Nanobody variants against a Bacillaceae post-transcriptional regulator

The target is a post-transcriptional regulator from Bacillaceae, or possibly one domain of it.

Target sequence: MDREQLMPALQSKVDELKLLGYEQATIEDVWNCLMMKKWKKNKEEKRLFELVNDVLSLRASDYMAYIVTKEQKHDRWFTEEGFSELEQLF

Starting nanobody sequence: QLQLVESGGGLVQAGGSMRLSCAASGFISDIPVGWHRQAPGKQRELVAKIYPVRTSYDDSVKGRFTISRDNTKNTVYLQMNSLKVEDTAVYYCAAILFGYDGDSIYWGQGTQVTVSS

In silico complex, binder last:
Amino acid sequence: MDREQLMPALQSKVDELKLLGYEQATIEDVWNCLMMKKWKKNKEEKRLFELVNDVLSLRASDYMAYIVTKEQKHDRWFTEEGFSELEQLF
Amino acid sequence: QLQLVESGGGLVQAGGSMRLSCAASGFISDIPVGWHRQAPGKQRELVAKIYPVRTSYDDSVKGRFTISRDNTKNTVYLQMNSLKVEDTAVYYCAAILFGYDGDSIYWGQGTQVTVSS
């Protein structure tokens, strides 16, 4: 539900990031960045306009920090040994 | 907050099949997702995991259970075939979001699977 209502803002942020040179930016990456940066604990307390503002105010530096972290984790877990170790996080 | 909702559980006879669904409120194509189960009197155990396309299974279900993901529906499935009474448990899906300040794990509420002989 919130995802559909936020889609125009998410698409706008993705378009902005692509103009800044992040050509592989996706809606999913922006969303997950927000989940970790801004929505980790208190998203349920926010109204729609606050969520829209969170999307539109997301800084490119925060997005890139998220992508670097995701890529490091992906590189770690992509190997057979790393993938096996994922179960320790569950 | 990522919300996960399991469905598809119920009563099934031994030898039968059942498909569980885990629907997510967010995007789950780039994060680890696992199916777990907790039988009466036992600890919760991971039975299958997927990330992003790689899968693995507990030995007790290997060859019988299949985890899969439909990114268009933000849903992860557990296809359970050749069910045994030992598979009776509450089944939970879980997802991990990786973050700069630490990872977060999110659990669904669980769905009961009961296999009768």

All structures and binding outcomes described here come from computation, and none has been measured.

The first design makes the replacement S29->I in the nanobody's CDR1, and it ranks lower than the start. S29 hydrogen bonds to target E28 through both its backbone and its side chain. The variant cannot be placed on the target with confidence, but losing the serine hydroxyl is a plausible cause. The start remains the incumbent, the best design so far and the one on which the next is built.

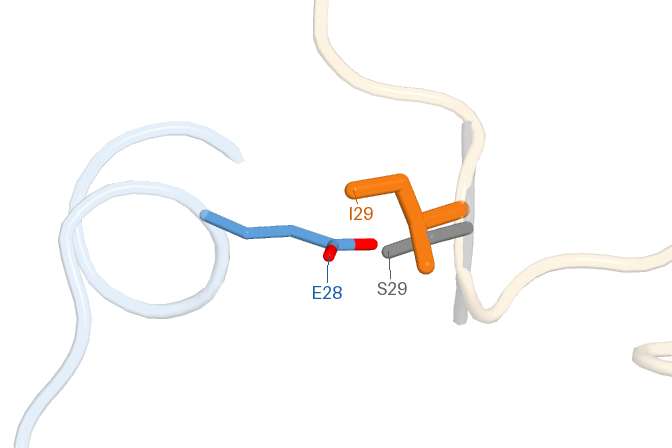
S29->I beside target E28, with the old side chain in gray, the new one in orange and target residues in blue. Dashes in these pictures mark polar contacts in a single prediction; the discussion ignores those that don't recur across predictions.

Next door, D30->L is predicted to bind more weakly. D30 lies near the like charges of target E28 and D29, but it also forms a salt bridge with target K70. Leucine yields no reliable pose, which suggests that the salt bridge is worth more than relief from the repulsion.

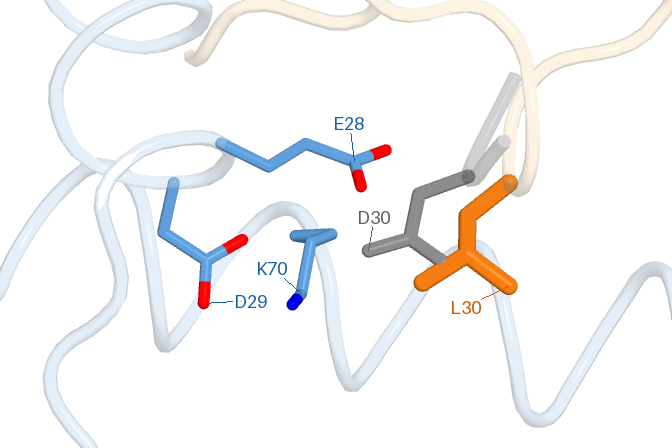
D30->L with target E28, D29 and K70.

Also in CDR1, F27->H gives a poorer predicted binder. The phenylalanine ring rests against target R3, I27, E28 and W31. Histidine is smaller and more polar, so it probably suits this patch less well, although its own placement is uncertain.

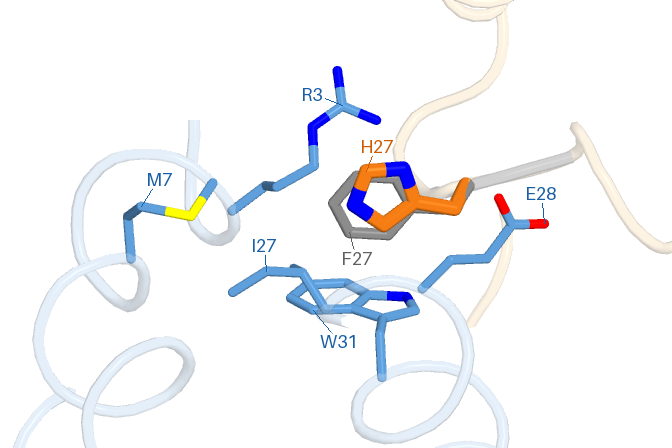
F27->H, with the variant laid onto the earlier design's pose, near target R3, I27, E28 and W31.

In CDR2, S56->R is predicted to be severely damaging. The small serine lies against target F83, and no dependable complex emerges with arginine. A long, charged side chain may be hard to accommodate beside that ring.

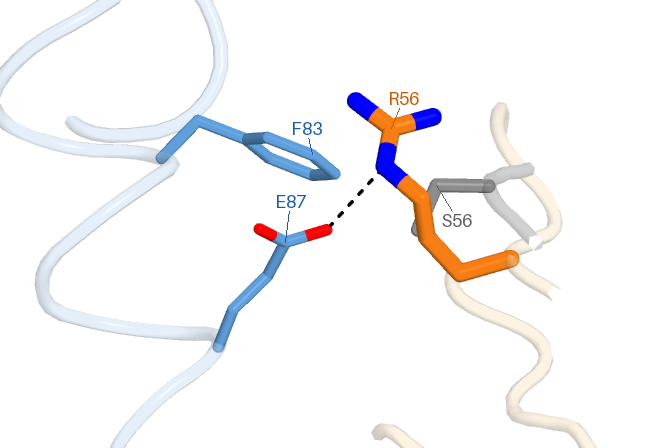
S56->R with target F83 and E87.

The CDR1 replacement P32->V ranks far lower than the incumbent. Proline touches target L86 and also restricts the loop's backbone. Valine is similarly nonpolar, yet the model cannot settle on a binding mode, so the ring's shape or rigidity may be what matters.

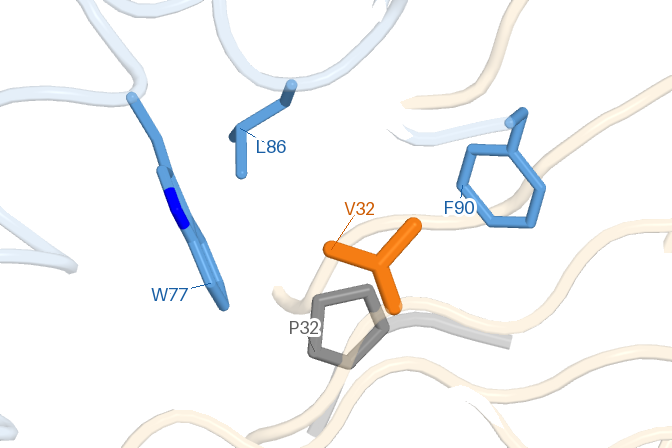
P32->V with target W77, L86 and F90.

In CDR3, G99->S is predicted to be tolerated, ranking about level with the incumbent. Glycine only grazes target M36 and T69, and serine is just as loosely engaged with target M36, K40 and K73. Binder P32 picks up a contact with target W77 to no evident benefit, and the replacement is not kept.

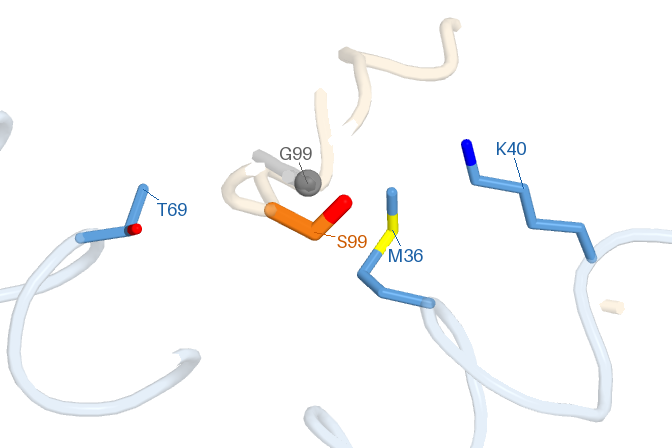
G99->S with target M36, K40 and T69.

The neighbouring replacement, F98->Y, is predicted to bind more tightly. Phenylalanine lies against target K73 and W77, and tyrosine keeps both while reaching target Y66 and K70. Binder P32 also gains contact with target W77. A ring with a polar tip plausibly suits this mixture of aromatic and lysine side chains. This design becomes the incumbent.

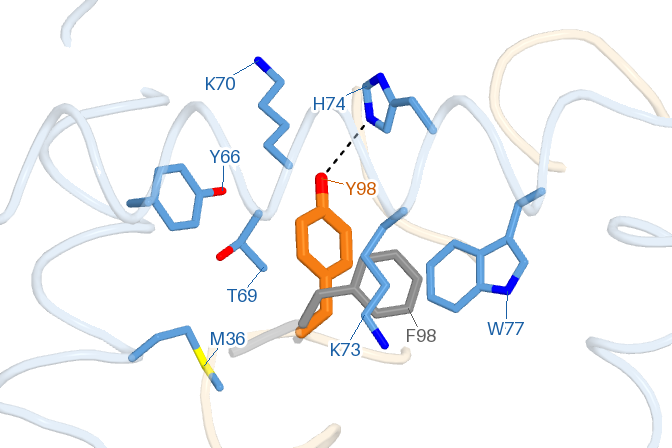
F98->Y among target Y66, K70, K73 and W77.

On that background, the framework replacement A94->M makes a much poorer predicted binder. Alanine's methyl group meets target F90, as do binder H36, I96 and I105. The variant has no trustworthy pose, perhaps because methionine overfills this shared space.

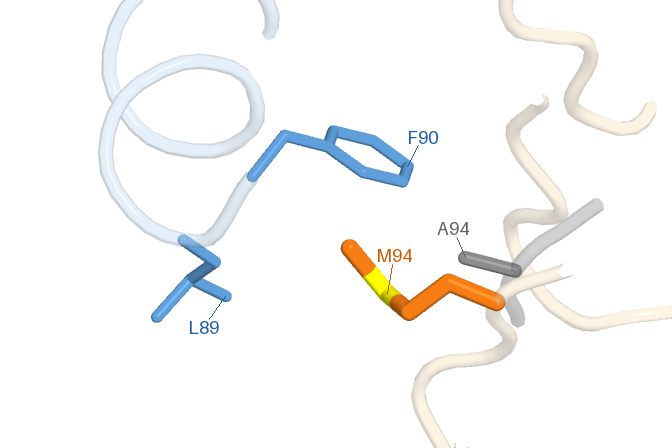
A94->M with target L89 and F90.

Back in CDR1, P32->L is predicted to bind much more weakly. Proline now contacts target W77 and L86, while leucine leaves the complex poorly defined. With valine and leucine both faring badly, a nonpolar side chain alone appears to be no substitute for proline.

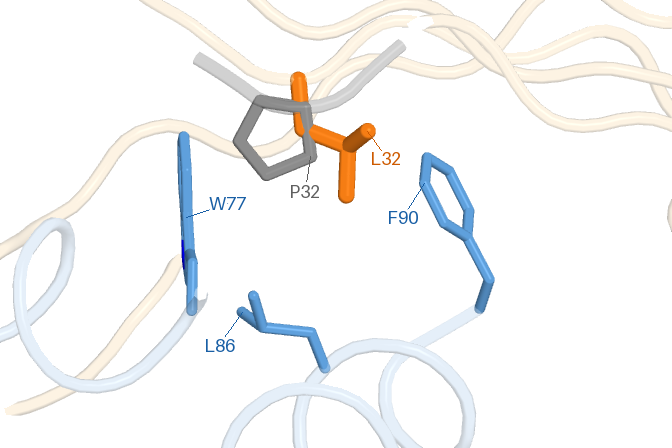
P32->L with target W77, L86 and F90.

S56->R comes up again, now alongside binder Y98, and ranks far lower. As before, serine contacts target F83 and the arginine variant cannot be positioned reliably. The same result on both backgrounds points to a local problem, such as lack of room.

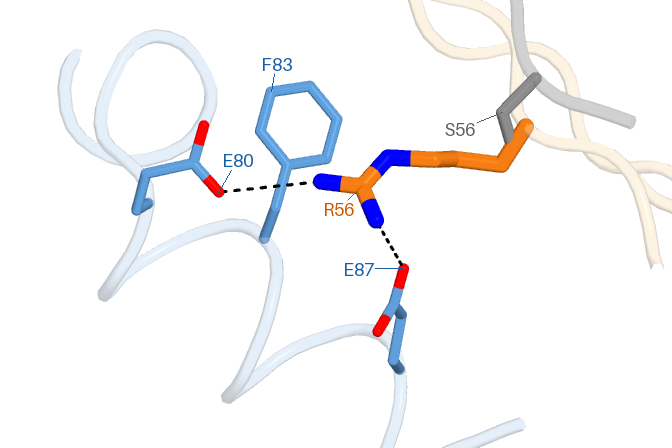
S56->R with target E80, F83 and E87.

Elsewhere in CDR2, P52->K is predicted to be highly advantageous. This proline has no consistent contact with the target, whereas lysine hydrogen bonds to target H74 and lies along H74 and F78. Binder Y51, V53 and R54 also gain packing against target F78, though Y51 gives up a hydrogen bond to H74. Lysine offers a hydrocarbon stem for the rings and an amine for the hydrogen bond, and removing proline may help the loop settle closer. The new incumbent carries K52 and Y98.

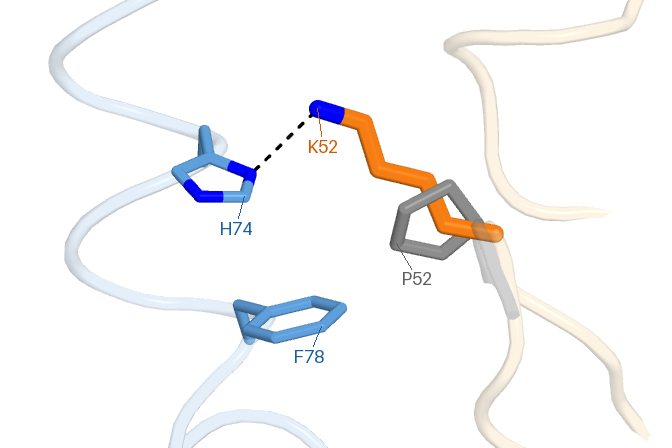
P52->K with target H74 and F78.

With Y98->P in CDR3, the design is a far poorer predicted binder. Tyrosine here spans target Y66, T69, K70, K73 and W77, of which proline retains only K73 and W77. Binder K52 also loses its hydrogen bond to target H74, and binder L97 parts from target N32 and M36. New contacts from binder Y51 and I96 do not compensate, and proline seems too short to cover this stretch of helix.

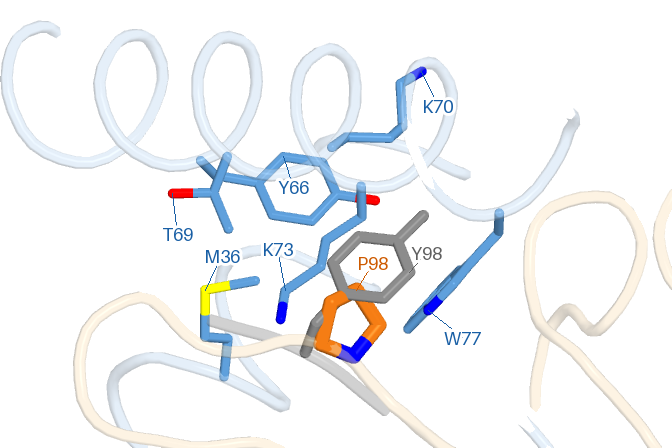
Y98->P with target Y66, T69, K70, K73 and W77.

The CDR2 replacement T55->V leaves predicted binding essentially unchanged. The two side chains are similar in shape and each only brushes target F83, so the threonine hydroxyl seems to matter little. The incumbent keeps T55.

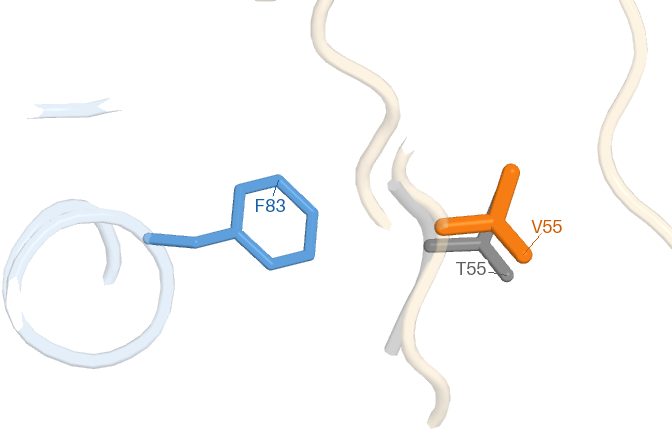
T55->V beside target F83.

G102->I, in CDR3, is predicted to be strongly damaging. Glycine makes only glancing contact with target M36, as isoleucine does with target K40. Farther away, binder Q3 loses a hydrogen bond to target E44 and binder D30 loses packing against target K70, while binder Y51 gains a hydrogen bond to target H74. These shifts do not clearly explain so large a drop, and the loop may need glycine's backbone freedom.

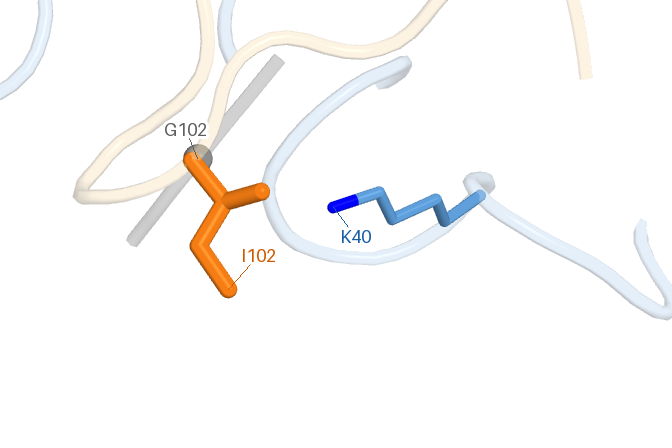
G102->I beside target K40.

In the same loop, Y100->P ranks higher than the incumbent. Tyrosine scarcely reaches target T69, whereas proline sits against target A65 and Y66. Binder K49 trades its salt bridge and packing with target E87 for a hydrogen bond to the backbone of target F83, and binder K52 loses contact with target F78. The compact ring probably fits the helix surface better and may steady the loop. P100 joins K52 and Y98 in the incumbent.

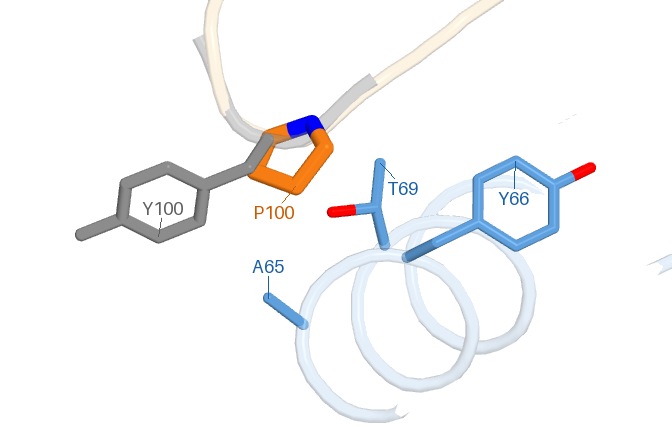
Y100->P with target A65, Y66 and T69.

Repeated on this background, Y98->P is predicted to bind more weakly. Proline again holds target K73 and W77 but lets go of Y66, T69 and K70. Despite some gains elsewhere, binder K49 and K52 lose their hydrogen bonds to target F83 and H74, respectively. The reach of tyrosine still appears important.

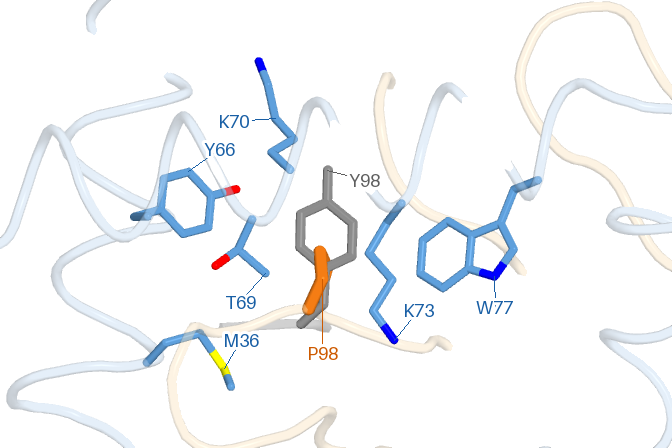
Y98->P near target Y66, T69, K70, K73 and W77.

In CDR2, Y51->S produces a much poorer predicted binder. Tyrosine nestles among target H74, W77, F78 and F83 and hydrogen bonds to the H74 backbone, while serine touches only F83. Binder K49 and K52 lose their hydrogen bonds too. CDR1 gains backbone hydrogen bonds, but these apparently cannot make up for the missing ring.

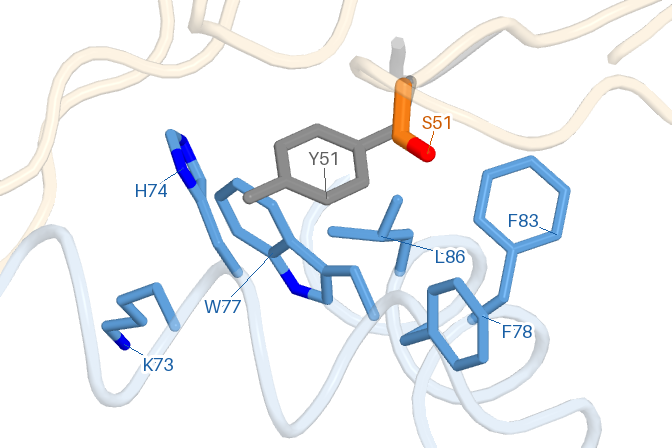
Y51->S among target H74, W77, F78 and F83.

At the same position, Y51->N ranks far below the incumbent. Asparagine hydrogen bonds to target D75 but retains packing only with target F78. The hydrogen bonds from binder K49 and K52 again disappear, and binder Y98 loses contact with target Y66. Together with the serine result, this suggests that a small polar group cannot replace broad aromatic packing here.

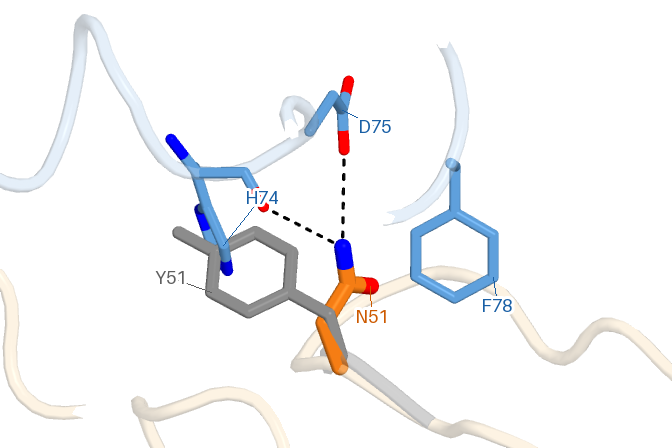
Y51->N, with the old binder laid onto the new pose, near target H74, D75 and F78.

The best design overall combines P52->K, F98->Y and Y100->P. It is predicted to bind far more tightly than the start, and its interface is modelled with confidence.

Final nanobody sequence: QLQLVESGGGLVQAGGSMRLSCAASGFISDIPVGWHRQAPGKQRELVAKIYKVRTSYDDSVKGRFTISRDNTKNTVYLQMNSLKVEDTAVYYCAAILYGPDGDSIYWGQGTQVTVSS

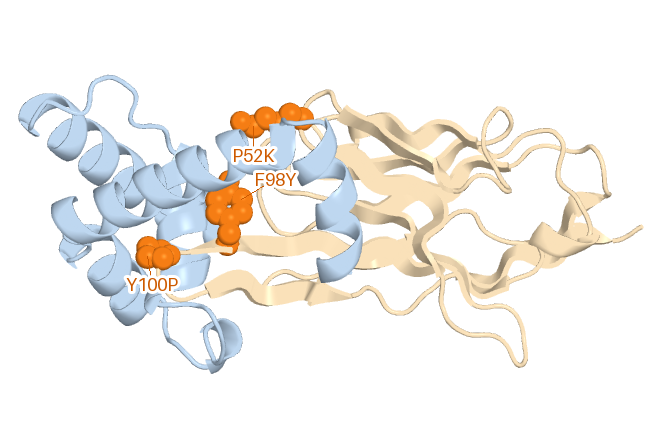
The whole final complex, with the target in pale blue, the binder in pale orange and the side chains that differ from the start as orange spheres.

The predictions favor a binder that covers the target's aromatic-rich surface from A65 to F90. On the binder, that means tyrosine at 51 for target H74, W77, F78 and F83, and a long hydrogen bond donor, lysine, at 52 for target H74. In CDR3 they favor tyrosine at 98 to reach from target Y66 to W77, and a compact proline at 100 against target A65 and Y66. In CDR1 they favor phenylalanine at 27 beside target I27 and W31, a hydroxyl at 29 for target E28, an acid at 30 for target K70, and proline at 32 against target W77 and L86.

The predictions argue against bulk at the small binder residues S56, A94 and G102, against removing the rings at 51 and 98, and against nonpolar replacements at 29 and 30. Conservative changes at the lightly engaged positions 55 and 99 make little difference. Proline has to be judged site by site, since it is favored at 32 and 100 but outranked by longer side chains at 52 and 98.